The starting design is a 65-residue minibinder with three helices, set against cytidine deaminase.

Target sequence: MRNLTQPDLALLAFAREIQANSYSPYSRFRVGAAVYAGGEIFQGVNVENAAYGSTLCAERSALTAAVTAGCTEIDAVAIVGDSESPTVPCGACRQALAEFNPEMRVIMGGCTDEVMVMSLDELLPEAFVRGYLDQDES

Starting binder: QRPVENMSLDEWIEHVRHLQSRYNIRELLARAEEDPGSLSEEERRDVEIFLVARRMFREAFRGNQ

The two are predicted to dock like this:
Amino acid sequence: MRNLTQPDLALLAFAREIQANSYSPYSRFRVGAAVYAGGEIFQGVNVENAAYGSTLCAERSALTAAVTAGCTEIDAVAIVGDSESPTVPCGACRQALAEFNPEMRVIMGGCTDEVMVMSLDELLPEAFVRGYLDQDES
Amino acid sequence: QRPVENMSLDEWIEHVRHLQSRYNIRELLARAEEDPGSLSEEERRDVEIFLVARRMFREAFRGNQ
């Protein structure tokens, strides 16, 4: 369990700021993200596609901006979506981020003041409540 | 009268936006290391603010506080 800090709130504010720039005509679900890399902040938004498998998530957009600028040492990512509860990155986006730092701090927000903070390697899928590993098909 | 460590969240956000809009930060830091005499008074001050903020934020993001 991770305590919320002022730097977390700062990075989250950058994610909220850019959220309105989302290109989300299909879902109407706007996501903003901000990556803290090498002391700099890089923002990103989701960019949807009619072929939804080609949609680019906000956190990946922010990641590519950071890498393009030559910043690969990523300490944290903040993500904000149009959900009431904190917006959690999907598995593909977690994998993309993990390439750079599997222990990266992930700060997740939504429409309310509720914020969730975890490390990337601690994030669990929505199926956590069904994590009975000895229930495999052996 | 303006210690970086005592900045409010809003003040820090504004400084980050200012620095990133004004400089290529990586180029400024490289110049500060390789040729510090080339920096103006304003550039030296901006580098100091950036480095203190970077240290503080990195420590917070690593969970050391």

The binder's first helix lies along target A10, F14 and I41, its second reaches target E40 and the loop at A69 to C71, and its third runs from target G39 past Y36 to P7 and D75. All structures and outcomes here are computed, and none has been checked by experiment.

## Trial 1: W12F+F57W

Binder W12 has no steady target contact, while F57 rests on target P7, A10 and Y36. W12F+F57W is likely a wash, and neither change is kept. F12 meets target Q6, and W57 adds target I41 to the old partners. There seems to be room for a larger ring, but the pair brings no predicted gain.

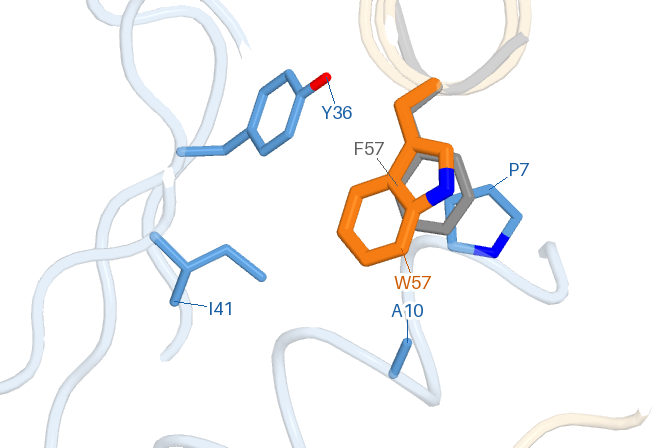
F57W with target P7, A10, Y36 and I41, showing the old side chain in gray, the new one in orange and the target in blue. These views use one predicted model apiece and draw its polar contacts as dashes; only those that persist from model to model count as bonds in the text.

## Trial 2: Q20E+A60E

Binder Q20 hydrogen-bonds to the backbone of target I41, and A60 sits against target P7. For predicted binding, Q20E+A60E is severely detrimental, with no reliable placement on the target. Glutamate lacks glutamine's side-chain hydrogen-bond donor, and at position 60 it puts bulk and charge beside a proline. Either could be responsible.

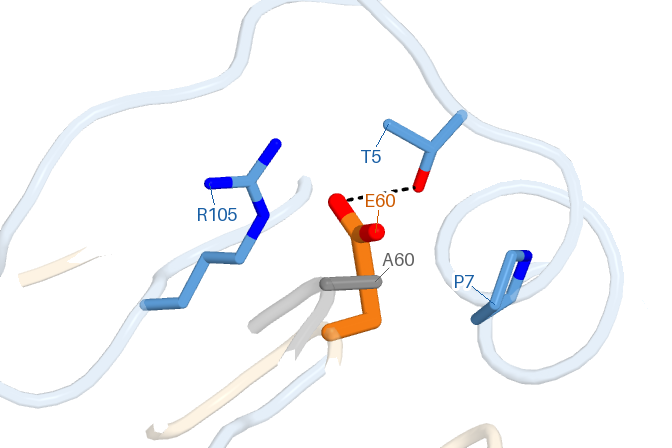
A60E with target T5, P7 and R105.

## Trial 3: A60E+F61Y

Next to A60, binder F61 nestles among target P7, L11, Y36, D75, A76 and R105. With A60E+F61Y, the modelled association seems to deteriorate sharply, and the binder's position becomes uncertain. The added hydroxyl may not fit, but A60E was in the previous variant too and could explain both results.

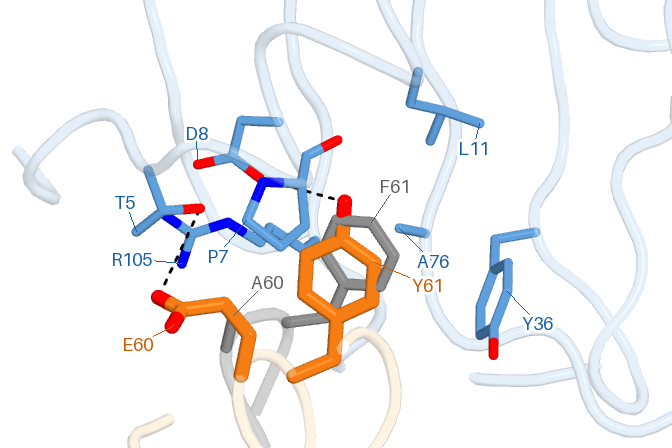
F61Y and A60E with target T5, P7, D8, L11, Y36, A76 and R105.

## Trial 4: L9P+M56V

Binder L9 touches target L9 and A10, while M56 has no lasting contact. In the L9P+M56V variant, the predicted bond with the target is stronger, making this the best design so far. P9 meets target Q6, and V56 still has no regular partner. Binder R58 gains packing against target D75, while V16 leaves target F14 and F57 leaves target A10. Proline often suits the start of a helix, but these shifts don't show which change helps.

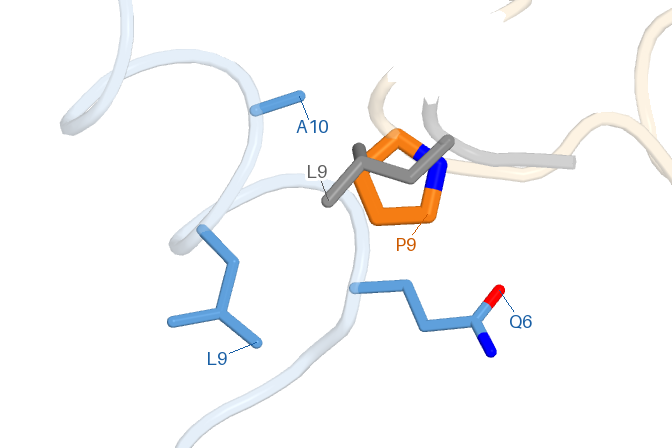
L9P with target Q6, L9 and A10.

## Trial 5: Q20R+F61Q

Binder Q20 leans on target E40 and bonds to the I41 backbone, while F61 fills its pocket. Q20R+F61Q is likely a major setback, yielding no dependable model of the complex. Glutamine probably cannot replace the ring's broad nonpolar surface, and arginine may be too long for the backbone hydrogen bond.

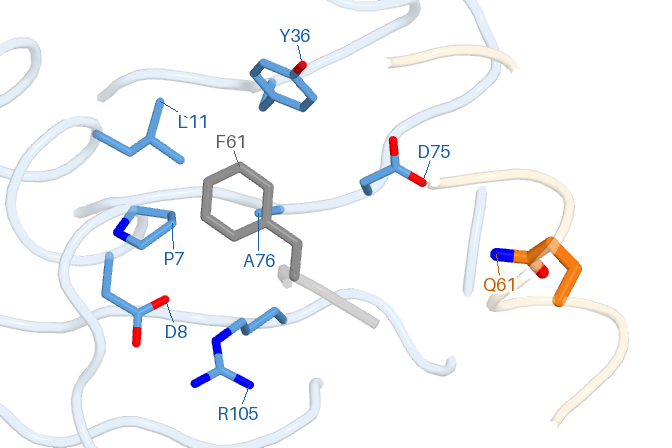
F61Q, with the variant overlaid on the earlier pose, beside target P7, D8, L11, Y36, D75, A76 and R105.

## Trial 6: R58K+F61M

Binder R58 forms salt bridges with target E73 and D75, beside the F61 pocket. For binding, R58K+F61M is predicted to be highly detrimental, and no convincing arrangement emerges. Keeping the charge and hydrophobicity isn't enough, so shape may matter: lysine lacks arginine's forked tip, and methionine lacks a flat ring.

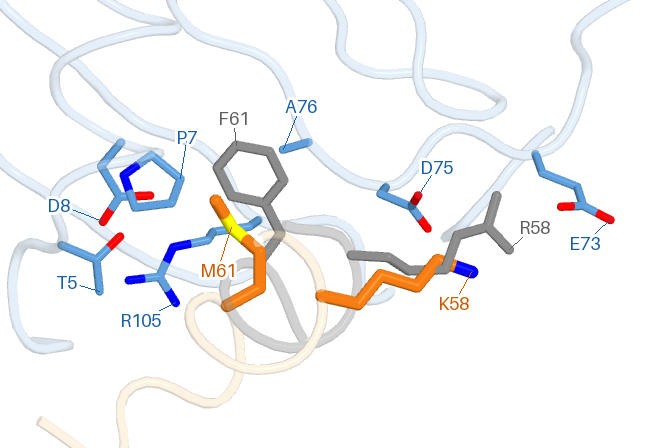
F61M and R58K with target T5, P7, D8, E73, D75, A76 and R105.

## Trial 7: I13L+F57V

Binder I13 lies against target A10 and F14, and F57 against target P7 and Y36. With I13L+F57V, the computed association seems to improve, and both changes carry forward. L13 contacts target A10, Y36 and I41, while V57 keeps only Y36. Leucine branches farther from the backbone, which may let it reach deeper into this hydrophobic patch, though the smaller neighbour could also contribute.

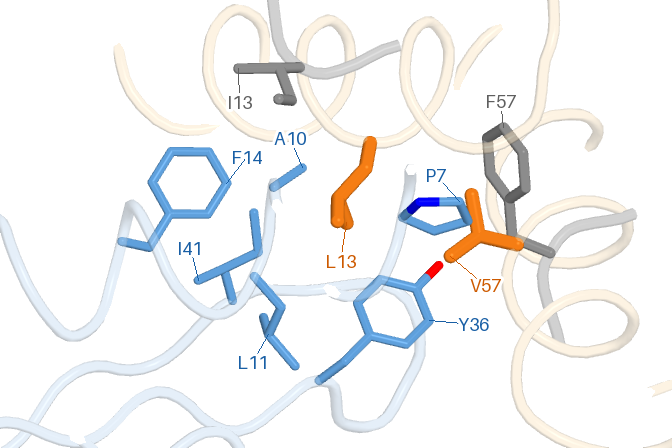
I13L and F57V, with the old binder overlaid on the new pose, beside target P7, A10, L11, F14, Y36 and I41.

## Trial 8: V16I+R26N

Binder V16 only grazes target G39, E40 and I41, while R26 touches target A69 and hydrogen-bonds to its backbone. In the V16I+R26N variant, predicted binding is much weaker than in the best design so far, with no trustworthy pose. Asparagine may fall short of the loop, or isoleucine may crowd the strand.

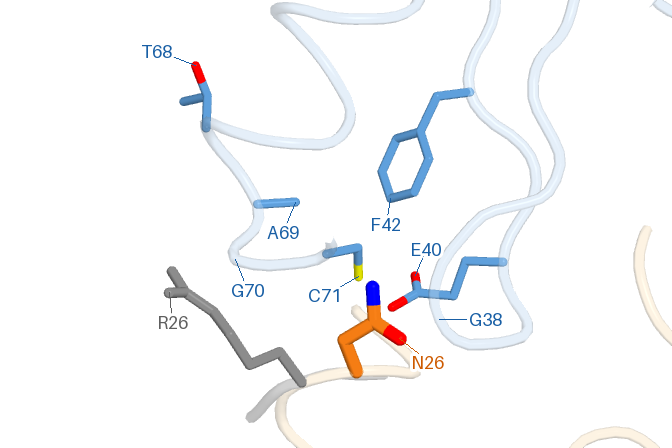
R26N, with the variant overlaid on the earlier pose, beside target G38, E40, F42, T68, A69, G70 and C71.

## Trial 9: I25H+R58P

Binder I25 rests on target E40, and R58 pairs with target E73 and D75. I25H+R58P is likely a large setback. H25 adds a hydrogen bond to E40 and P58 touches target Y36 and D75, but both salt bridges vanish, and binder F50 loses target G39 and E40. A mid-helix proline probably strains the backbone too.

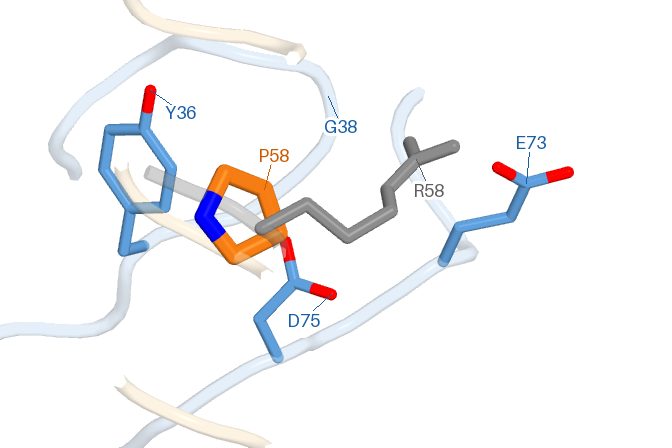
R58P with target Y36, G38, E73 and D75.

## Trial 10: E14D+R62E

Binder E14 just brushes target F14, and R62 makes a salt bridge with target D75. For modelled binding, E14D+R62E is strongly detrimental. Neither new residue keeps a steady contact. Reversing the charge beside an acidic patch is the likelier cause, although aspartate is also a poorer helix former than glutamate.

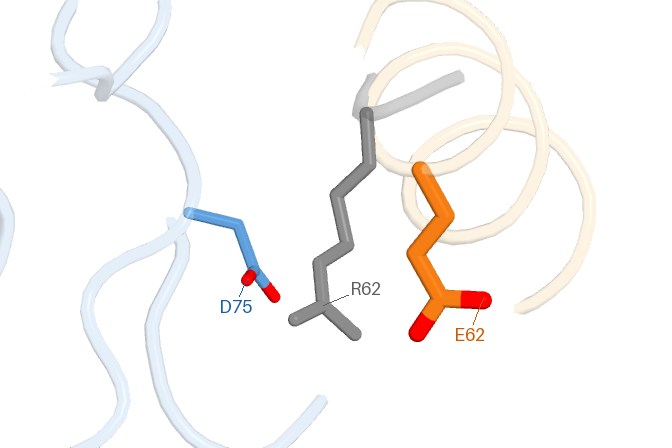
R62E with target D75.

## Trial 11: E14M+Q20G

Binder E14 is at the fringe of target F14, while Q20 lies over target E40 and I41 and bonds to the latter's backbone. With E14M+Q20G, the predicted association seems to deteriorate badly, leaving the pose unresolved. Glycine removes those contacts and may loosen the helix. Methionine's share can't be separated out.

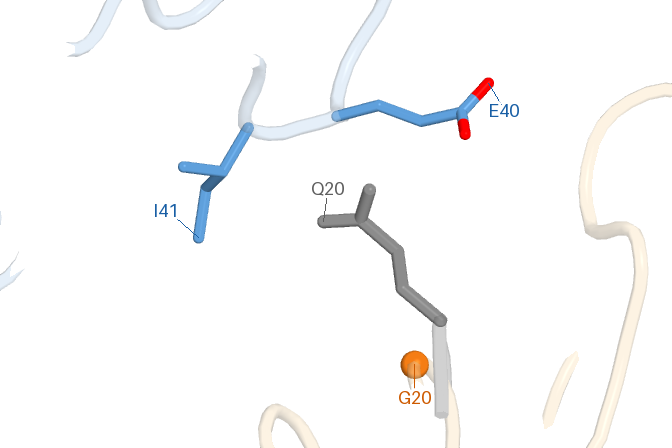
Q20G, with the variant overlaid on the earlier pose, beside target E40 and I41.

## Trial 12: I25A+R58Q

Binder I25 again starts against target E40, and R58 bridges target E73 and D75. In the I25A+R58Q variant, the bond is expected to be far weaker than in the best design so far. A25 still touches E40 and Q58 touches D75, but the salt bridges and binder F50's packing are gone. Since glutamine suits a helix, lost charge is a plausible cause shared with trial 9.

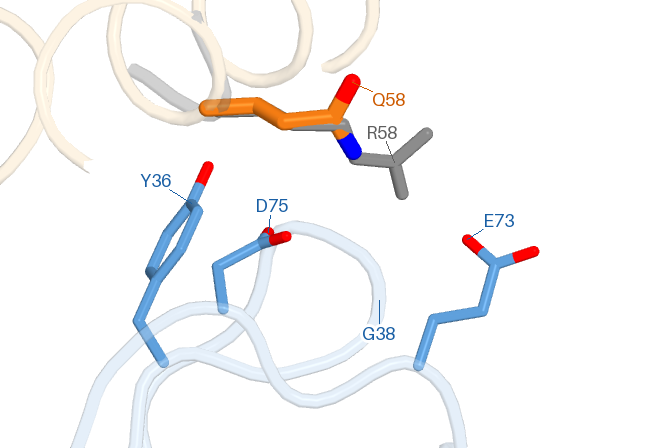
R58Q with target Y36, G38, E73 and D75.

## Trial 13: I25R+Q65D

Binder I25 contacts target E40, and the terminal Q65 skims target R2. I25R+Q65D is likely a substantial setback. This is despite R25 pairing with E40, touching target G39 and bonding to the G38 backbone, and D65 pairing with R2. Binder F61 loses target D75, and F50 loses G39 and E40. F50 has lost that packing with every replacement of I25, suggesting that isoleucine helps hold it in place.

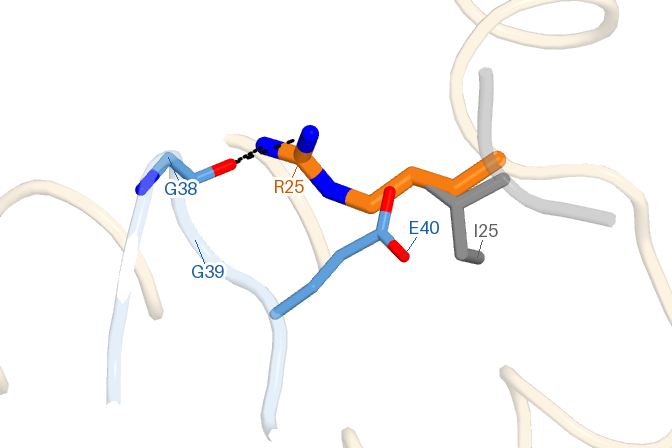
I25R with target G38, G39 and E40.

## Trial 14: R54I+R58N

Binder R54 lies across target G38 and G39, one turn from R58 and its salt bridges. For binding, R54I+R58N is computed to be very detrimental. I54 keeps only G39, and N58 hydrogen-bonds to target Y36 in place of the acids. Binder F50 loses target E40, and F61 loses target D75 and R105. The shorter, neutral residues probably anchor this helix less well.

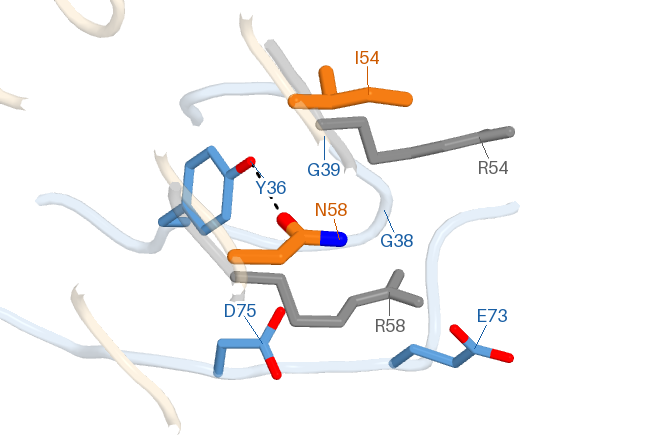
R58N and R54I with target Y36, G38, G39, E73 and D75.

## Trial 15: I49V+V57F

Binder I49 has no consistent target contact, and V57 touches only target Y36. With I49V+V57F, the predicted association seems to improve, giving a new best design so far. V49 stays uninvolved, while the restored F57 spans target P7 and Y36. That may outweigh binder E14 nearing the like-charged target E17 and R58 losing its packing against D75. It also hints that I13L drove trial 7, though I49V prevents a clean comparison.

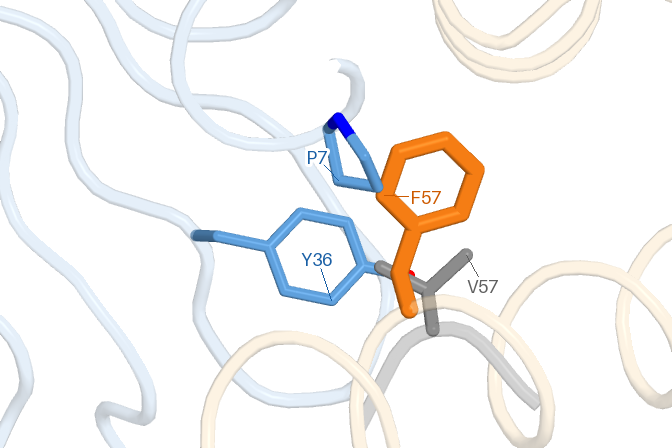
V57F with target P7 and Y36.

## Trial 16: L13Y+R26V

Binder L13 now sits among target A10, L11, F14, Y36 and I41, while R26 touches target G70 and bonds to its backbone. In the L13Y+R26V variant, the modelled bond is much weaker than in the best design so far. Y13 retains only F14, and V26 touches G70 without the hydrogen bond. Binder D10 loses target A10, and Q20 loses its packing on target I41. Tyrosine may be too bulky, pushing the first helix away, and the missing bond may add to the cost.

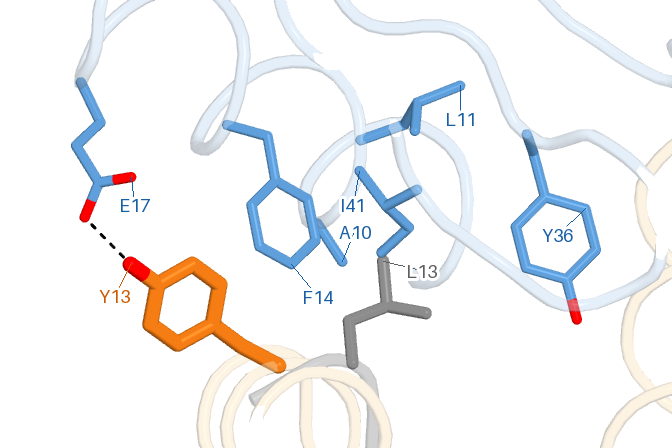
L13Y with target A10, L11, F14, E17, Y36 and I41.

## Trial 17: R26K+A53S

Binder R26 holds the backbone of target G70, and A53 makes only glancing contact with target Y36. R26K+A53S is likely a wash, so the design stays unchanged. K26 preserves the hydrogen bond without the packing, and S53 remains marginal. A long hydrogen-bond donor appears sufficient at position 26.

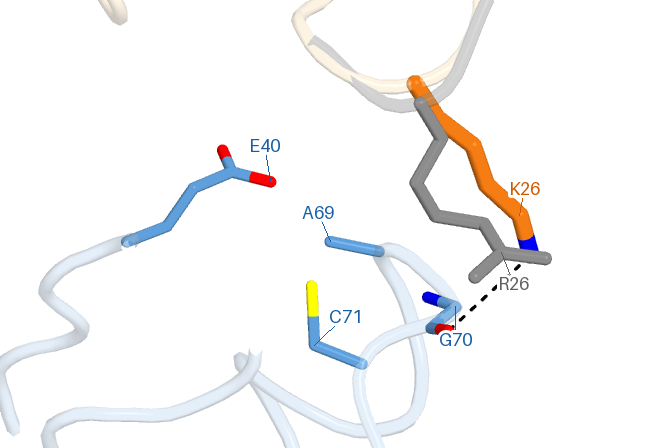
R26K with target E40, A69, G70 and C71.

## The resulting design

The overall best comes from trial 15 and carries L9P+I13L+I49V+M56V. It is predicted to bind far better than the start, with a confidently modelled interface.

Final binder: QRPVENMSPDEWLEHVRHLQSRYNIRELLARAEEDPGSLSEEERRDVEVFLVARRVFREAFRGNQ

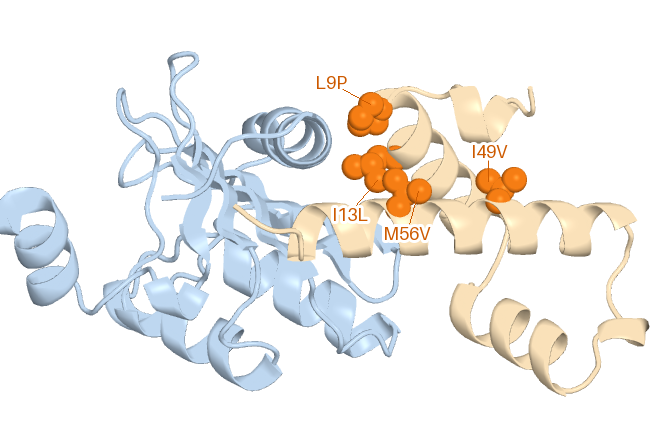
The final complex, with the target in pale blue, the binder in pale orange and side chains that differ from the start as orange spheres.

The predictions favor a hydrophobic center: binder L13 among target A10, L11, F14, Y36 and I41, an aromatic ring at 57 over target P7 and Y36, and F61 in the neighbouring pocket, with a small A60 beside it.

Around that center, they favor arginines at 58 and 62 facing the target's acidic E73 and D75 patch, Q20 bonding to the target I41 backbone, and arginine or lysine at 26 reaching target G70. Binder I25, F50 and R54 cover target G38 to E40, while R17 pairs with target E17, although that arginine was never varied.

They disfavor tyrosine at 13, acids at 60 or 62, and replacing Q20, I25, R58 or F61, even when new polar contacts appear. Because every trial combined changes, these preferences are inferences, firmest where several replacements at one position fared alike.